How can a small helical protein grip a surface where greasy side chains lie among arginines and exposed loop backbone? Nonpolar groups favor burial, while charges and backbone groups need partners to replace the water they lose. That was the problem posed by this site on a metal ABC transporter ATP-binding protein from Actinomycetota.

Target sequence: MRTPVITVTRAAIGYEGRAVLQDVSLTVTAGEVVAVLGANGSGKSTLTRAVLGLVPLSSGSVALFDQPARRFRQWHRIGYVPQRLGAGGGVPATVREVVAAGRLARRGILRPPGRADRRAVETALAAVDLADRTEDPVSTLSGGQQQRVLIARALAGEPELLILDEPTAGVDAASQEAFAGALQDFVADGGTVLLVAHELGPLRPLISRAVVVHAGGIAHDGPVPEPAGHHADPDHDHVHPHGPNEPAGLWSA

Starting binder, 67 residues: DDDDEEISDLFIKVLMRFLIDNGSPENFIERFKKYAKENGIELSDEEMKKIKEIIEKNFKYFFAFLQ

A model of the two together, with the target as the first chain:
Amino acid sequence: MRTPVITVTRAAIGYEGRAVLQDVSLTVTAGEVVAVLGANGSGKSTLTRAVLGLVPLSSGSVALFDQPARRFRQWHRIGYVPQRLGAGGGVPATVREVVAAGRLARRGILRPPGRADRRAVETALAAVDLADRTEDPVSTLSGGQQQRVLIARALAGEPELLILDEPTAGVDAASQEAFAGALQDFVADGGTVLLVAHELGPLRPLISRAVVVHAGGIAHDGPVPEPAGHHADPDHDHVHPHGPNEPAGLWSA
Amino acid sequence: DDDDEEISDLFIKVLMRFLIDNGSPENFIERFKKYAKENGIELSDEEMKKIKEIIEKNFKYFFAFLQ
């Protein structure tokens, strides 16, 4: 009944003769909030690239909005939030300028911005509670506010699908709660979310489904597993993929 | 027109790749040319000049907070 937004069918990907993903299948439907979980090196970044049609498959297929990903051209329907990796204090830009860059896919890169673009930027900033900071240099923002700028940039494009890469890394809990509200509103309006992370924290109540990537495959696809503090054994967290020792920290609030 | 849409689509696809991979602006122009050729899109010198200007003007906005 729900419309597919992402369809991965028995996908395999190798780099330099090594299999990174094997036999991966995943369907994300409209309105879902799907968390893709896994340790570094599990293949979750490769899965993200494959979903976006950015890496060739050895076998299988990927579709975005029921279109083959390699031929997908409606990029305004997708907003991408990359992982924030630093203080970012050296970027000489205002909040407005960074968020406005999110309009390029919908406007077209060769066209000047108009009234609709300015309105979309204002709406996106209001959605993340940064409207009062529109003209501020991004260097004056906290890390949590900088993360909200990146989310606003993606929202300004008016997408149907948001893909967020480690959105809580290095962000305090209060700031995570503030942008969780923007995601809740996006989903309430019919949006779809793919969240790539190794911890969920305050985002956990938003998640309708978890997909755990382990050793290049899907280890779990279903309800969000219980947090480690909910009677889970913390001993299964350290070593390697073949034993009972799954990283307990993946599920910690 | 239709050519502008194709160029915009290709630009965004390359940009998405660079956001995920933390690419540099020098590599962006080269990869954009390569992708255009692979997709049968012929770019005039004037179109390439505009694309270079867009990259130079906007790169810091796309890659804000990334290192």
């Amino acid at each position: 009944m729900r419309t597919p937004v992402i369809t991965v069918t028995r996908a395999a990907i190798g780099y330099e003769g090594r299999a990174v993903l094997q036999d991966v299948s995943l369907t994300v439907t409209a309105g879902e909030v799907v968390a893709v979980l896994g340790a570094n090196g599990s293949g979750k970044s490769t899965l993200t690239r494959a979903v976006l049609g950015l890496v060739p498959l050895s076998s299988g297929s990927v579709a975005l909005f029921d279109q083959p990903a390699r031929r997908f051209r409606q990029w305004h329907r997708i907003g991408y939030v990359p992982q924030r990796l630093g203080a970012g204090g050296g970027v000489p830009a205002t909040v407005r300028e960074v968020v406005a860059a999110g309009r390029l896919a919908r406007r077209g890169i060769l066209r000047p911005p108009g009234r609709a673009d300015r309105r979309a930027v204002e709406t996106a900033l209001a959605a993340v509670d940064l409207a009062d900071r529109t003209e501020d240099p991004v260097s004056t923002l906290s890390g949590g506010q900088q993360q909200r700028v990146l989310i606003a940039r993606a929202l300004a494009g008016e997408p149907e699908l948001l893909i967020l890469d480690e959105p809580t890394a290095g962000v305090d809990a209060a700031s995570q709660e503030a942008f969780a509200g923007a995601l809740q509103d996006f989903v309430a309006d019919g949006g779809t979310v793919l969240l790539v992370a190794h911890e969920l924290g305050p985002l956990r109540p938003l998640i309708s489904r978890a997909v755990v990537v382990h050793a290049g495959g899907i280890a779990h696809d279903g309800p969000v597993p219980e947090p480690a503090g909910h009677h889970a054994d913390p001993d299964h967290d350290h070593v390697h993929p073949h034993g009972p020792n799954e990283p307990a920290g993946l599920w910690s609030a | 027109d239709d050519d502008d849409e194709e160029i915009s689509d290709l630009f965004i696809k390359v940009l998405m790749r660079f956001l995920i991979d933390n690419g540099s602006p020098e590599n962006f122009i080269e990869r954009f040319k390569k992708y255009a050729k692979e997709n049968g899109i012929e770019l005039s010198d004037e179109e390439m000049k505009k694309i270079k200007e867009i990259i130079e003007k906007n790169f810091k906005y796309f890659f804000a907070f990334l290192q």

Structures and outcomes were computed rather than measured, with each change judged by how a structure predictor scored the interface. Every mutant carried swaps in the binder and was compared with the parent, the best design up to then.

The first mutant combined F11M, R17K and Y61T. Phe11 had rested on target Ile109, Arg17 had hydrogen-bonded to the Leu54 backbone, and Tyr61 had contacted Ala93, Glu97, Val98 and Arg153. It was far inferior by the score. No reliable pose emerged, leaving the responsible swap unknown.

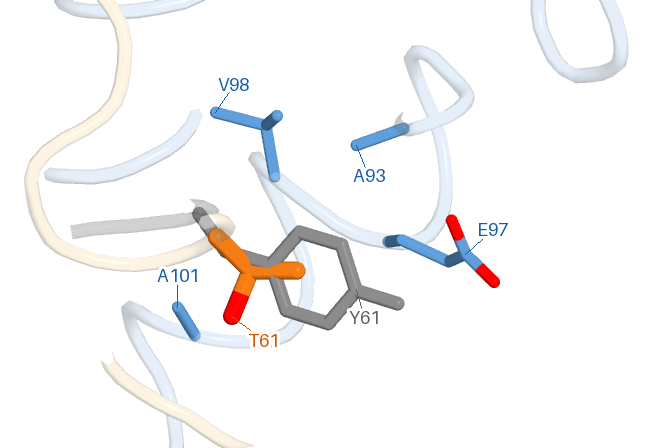
Y61T beside target Ala93, Glu97 and Val98, with the old side chain gray, the new one orange and target residues blue. These views use one predicted model apiece and draw its polar contacts as dashes; the description keeps to bonds found in a majority of the models.

K13R and F65L altered a lysine lying against target Leu54 and Trp75, and a phenylalanine nestled among Arg84, Val138, Gln146, Val149 and Leu150. The score was essentially unchanged. Arg13 hydrogen-bonded to the target backbone at Arg70 and Phe72. Leu65 lost Arg84 and a backbone bond to Leu85 but kept the other neighbors, suggesting that an aliphatic group could serve here.

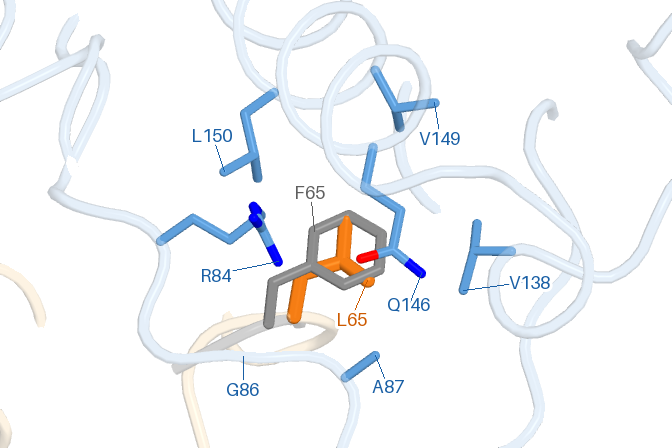
F65L among target Val138, Gln146, Val149 and Leu150.

R17N and A64K replaced the arginine bonded to target Leu54 and an alanine touching Val98. This pair scored as inferior. Asn17 still touched Leu54 without the bond, Lys64 only grazed a target loop, and binder Phe62 and Phe65 lost contacts. A long charged chain may have fitted poorly in alanine's place.

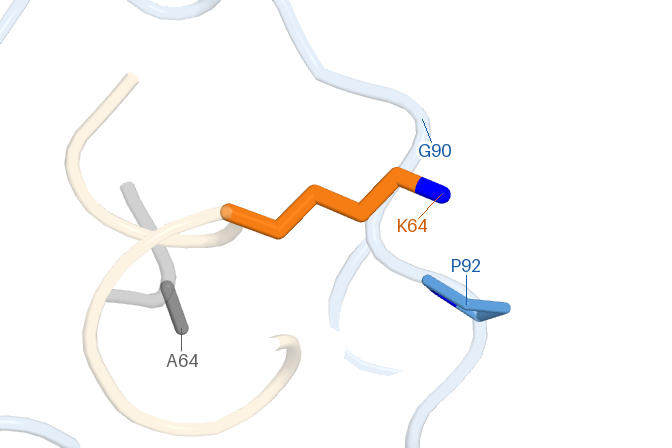
A64K near target Gly90 and Pro92, with the old binder overlaid on the new pose.

In E6G with F62S, Glu6 had only brushed target Arg73, whereas Phe62 had covered Ala101 and Leu104. The score fell steeply, and the complex could not be placed confidently. Losing the ring's nonpolar cover was a plausible cause, though glycine could also have loosened the first helix.

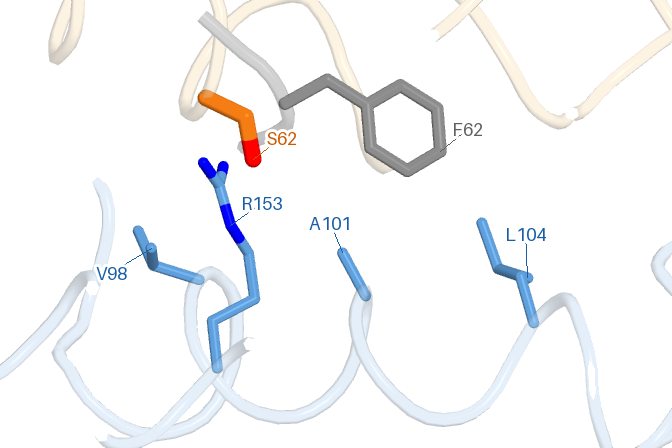
F62S near target Ala101, Leu104 and Arg153.

I12D and L66Y changed Ile12, seated against target Trp75, Leu104 and Ala105, and Leu66, which lay on Pro82. The mutant was inferior and had no dependable pose. Burying a carboxylate among nonpolar groups would be costly, but the bulkier tyrosine may have contributed.

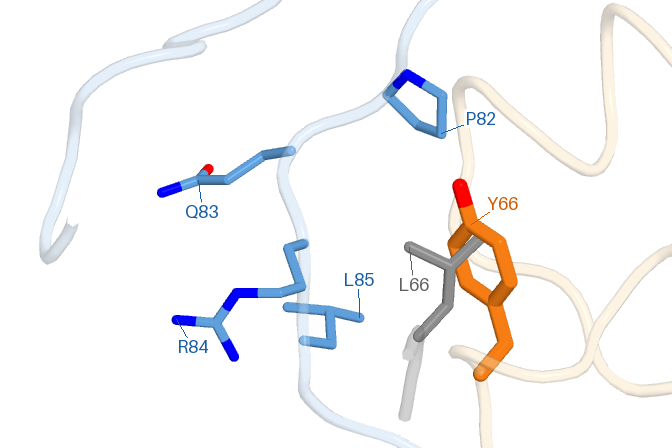
L66Y beside target Pro82, Gln83, Arg84 and Leu85.

F11K and I54L changed two binder residues that both leaned on target Ile109. By the score, the result was far inferior. The pose was unresolved, perhaps because a charge suited this greasy contact poorly or because leucine's different branching disturbed it.

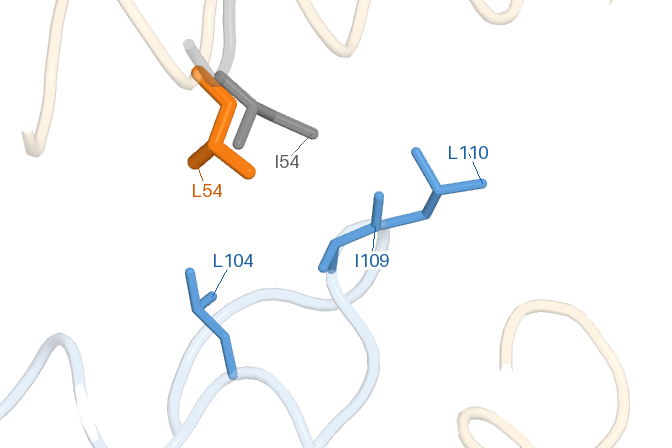
I54L, overlaid on the parent's pose, near target Leu104, Ile109 and Leu110.

Another mutant paired K13R, beside target Leu54 and Trp75, with Y61T, where tyrosine had hydrogen-bonded to Glu97. It scored level with the parent. Arg13 again reached the target backbone, while Thr61 lost the Glu97 bond but still touched Glu97 and Val98 and kept its backbone bond to Arg153. The ring thus seemed dispensable here, shifting suspicion for the first mutant toward F11M or R17K.

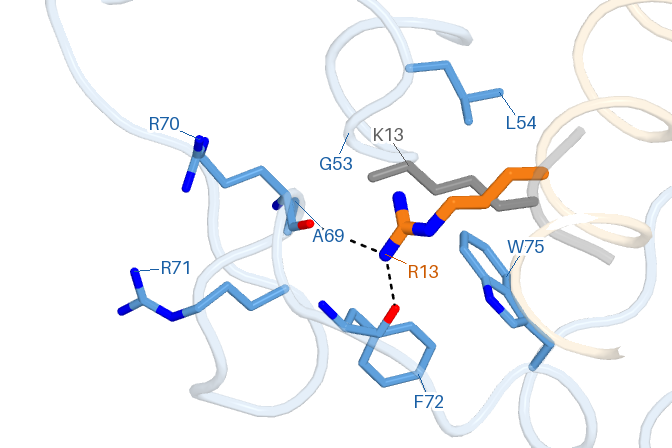
K13R beside target Leu54, Arg70, Phe72 and Trp75.

F11Q, R17S and F62G replaced the side chains that met target Ile109, Leu54 and the Ala101–Leu104 patch, respectively. The trio proved far inferior, with no trustworthy pose. Removing two aromatic rings probably sacrificed too much nonpolar contact.

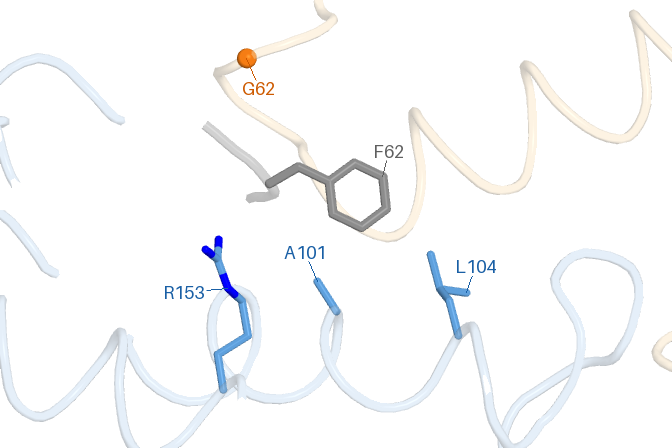
F62G, overlaid on the parent's pose, near target Ala101, Leu104 and Arg153.

K13R, at the lysine on target Leu54 and Trp75, was then joined by N22G, at a loop asparagine that skimmed Leu85. This mutant was superior by the score and became the parent. Arg13 bonded to the backbone of target Arg70 and Phe72, binder Asp9 bonded to Trp75, and Gly22 made no lasting contact. Guanidinium suits exposed carbonyls, yet those bonds had also appeared in mutants that merely tied. Glycine may have eased the turn after the first helix, but neither swap was tested alone.

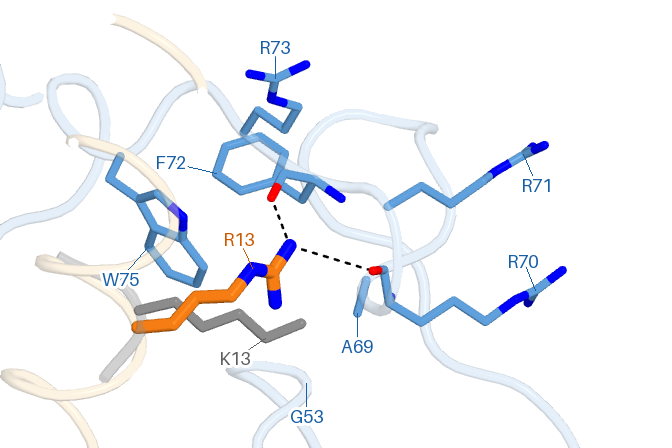
K13R near target Arg70, Phe72 and Trp75.

E5I and L19D changed Glu5, at the fringe of target Arg73, and Leu19, which pressed on Tyr80. The score dropped far below the parent's. Neither new residue held a contact, and the binder shifted, pulling its Met16 and Ile20 off Tyr80 and breaking its Asp21 salt bridge to Arg49. Aspartate was probably a poor partner for the aromatic ring.

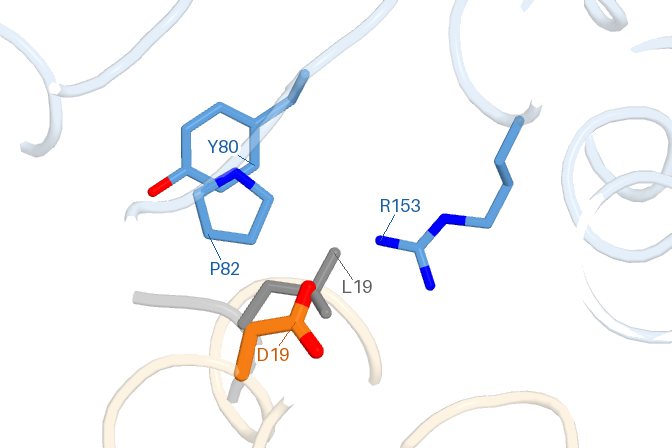
L19D near target Tyr80, Pro82 and Arg153.

With D21L and E38I, the swaps fell on the aspartate paired with target Arg49 and on a glutamate with no regular target partner. The outcome was inferior. Leu21 touched Arg49 but could not complement its charge, the likeliest explanation since Ile38 stayed off the interface.

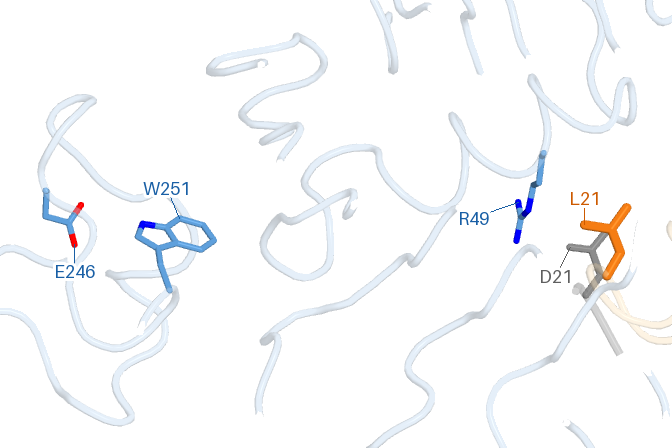
D21L beside target Arg49, Glu246 and Trp251.

D9W, F11E and A64F came together. Asp9 had engaged target Arg73 and Trp75, Phe11 had covered Ile109, and Ala64 had skirted Val91 and Val98. The score marked this mutant as far inferior, and its pose was uncertain. Either added bulk or misplaced charge could have been responsible, though every mutant lacking Phe11 had fared this badly.

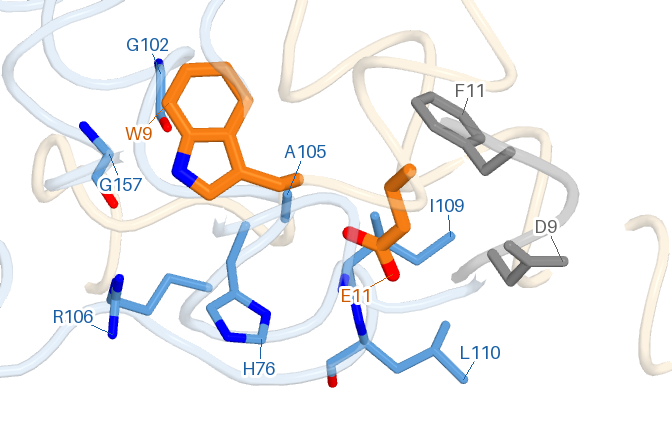
D9W and F11E, overlaid on the parent's pose, near target Ala105, Arg106, Ile109 and Leu110.

I20Y and F65K replaced an isoleucine on target Arg49 and Tyr80 and the phenylalanine in the pocket around Val138 and Leu150. This combination also came out far inferior. Tyr20 added contacts, including a bond to the target Ser45 backbone, but Lys65 left the pocket and only brushed Ala87 and Gly89. Vacating the pocket probably outweighed those additions.

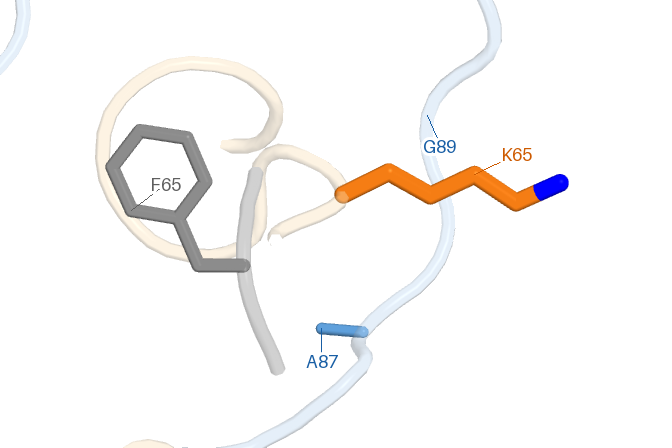
F65K near target Ala87 and Gly89, with the old binder overlaid on the new pose.

K34R, N58D and A64G changed a lysine off the interface, an asparagine against target Leu104, and the alanine near Val91 and Val98. The mutant was inferior by the score. None of the new residues held a target contact, and binder Phe65 lost Gln146 and Val149. A charge near Leu104 or a floppier backbone could have unsettled that ring.

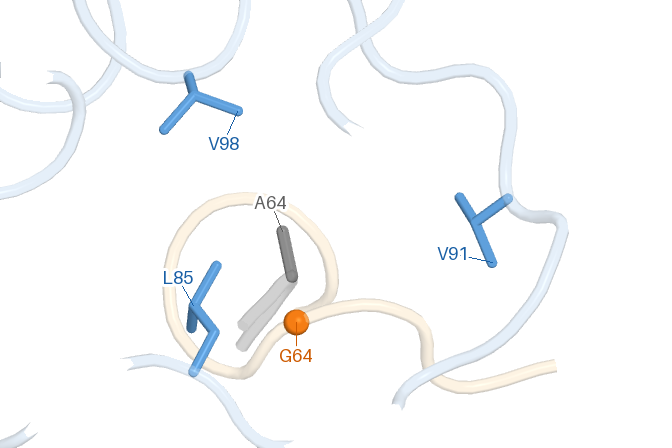
A64G near target Leu85, Val91 and Val98.

R13L and R17I exchanged two arginines, the first bonded to the target backbone and lying on Trp75, the second now barely reaching Leu54. The score hardly moved. Leu13 kept Trp75, Ile17 settled on Leu54, and binder Ile12 and Met16 gained nonpolar contacts, apparently offsetting the lost hydrogen bonds.

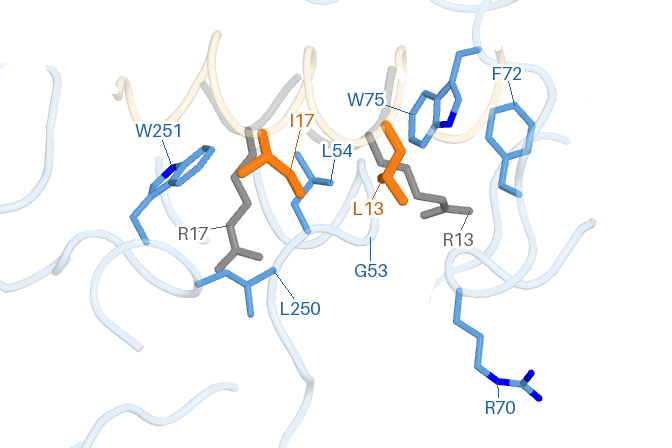
R13L and R17I near target Leu54, Arg70, Phe72 and Trp75.

E38M and F65D involved the noncontacting glutamate and the phenylalanine among target Val138, Val149 and Leu150. An inferior score followed. Neither new residue stayed on the target, and binder Leu66 slipped off Pro82. Like lysine, aspartate presumably favored water over the largely nonpolar pocket.

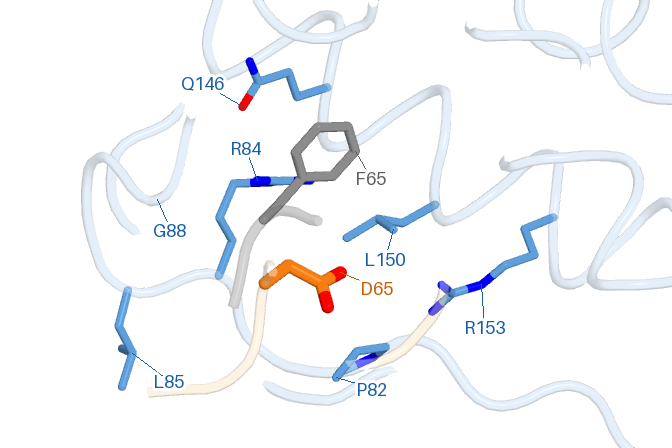
F65D near target Arg84, Gln146, Leu150 and Arg153.

I20V, D21E and L66V modified the isoleucine on target Arg49 and Tyr80, the aspartate paired with Arg49, and the leucine on Pro82. The score was superior, making this mutant the parent. Val20 lay on Leu54 and Tyr80, Glu21 both packed against Arg49 and kept the salt bridge, and Val66 retained Pro82. Binder Ile12, Met16 and Arg17 also gained contacts. Smaller nonpolar groups and a longer acid may have improved the seating, though their separate effects were unknown.

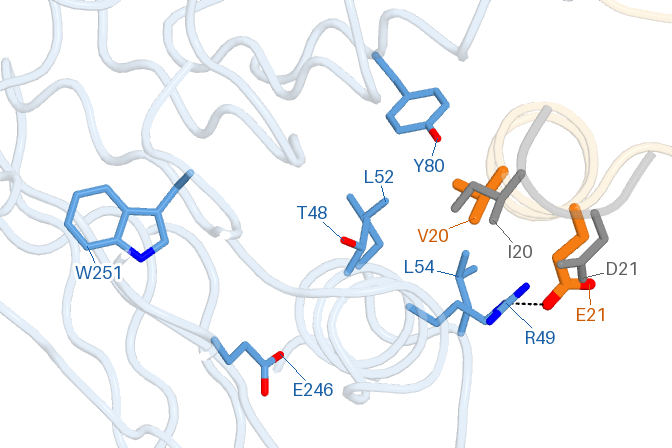
I20V and D21E beside target Arg49, Leu54 and Tyr80.

That mutant was the best overall, carrying K13R, I20V, D21E, N22G and L66V. It was far superior to the start by the score, with a confidently predicted interface.

Final binder: DDDDEEISDLFIRVLMRFLVEGGSPENFIERFKKYAKENGIELSDEEMKKIKEIIEKNFKYFFAFVQ

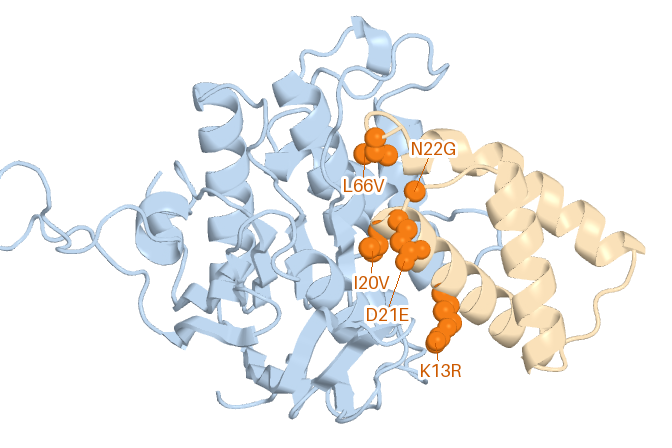
The final complex, with the target pale blue, the binder pale orange and side chains that differ from the start as orange spheres.

Although the swaps always came in groups, the predictions favored a nonpolar core with polar partners at its rim. On the binder's first helix, that meant Phe11 on target Ile109, Ile12 against Trp75 and Leu104, and Met16, Leu19 and Val20 around Tyr80. Near the binder's end, it meant Phe62 over target Ala101 and Leu104, phenylalanine or leucine at 65 in the Val138 pocket, and a small alanine at 64. An acid at binder position 21 suited target Arg49. Arginine at 13 could reach exposed backbone, although leucine was tolerated alongside Ile17, and position 61 accepted threonine alongside Arg13. The predictions disfavored mutants that put charges at 11, 12, 19 or 65, stripped the ring from 62, or gave up the salt bridge at 21.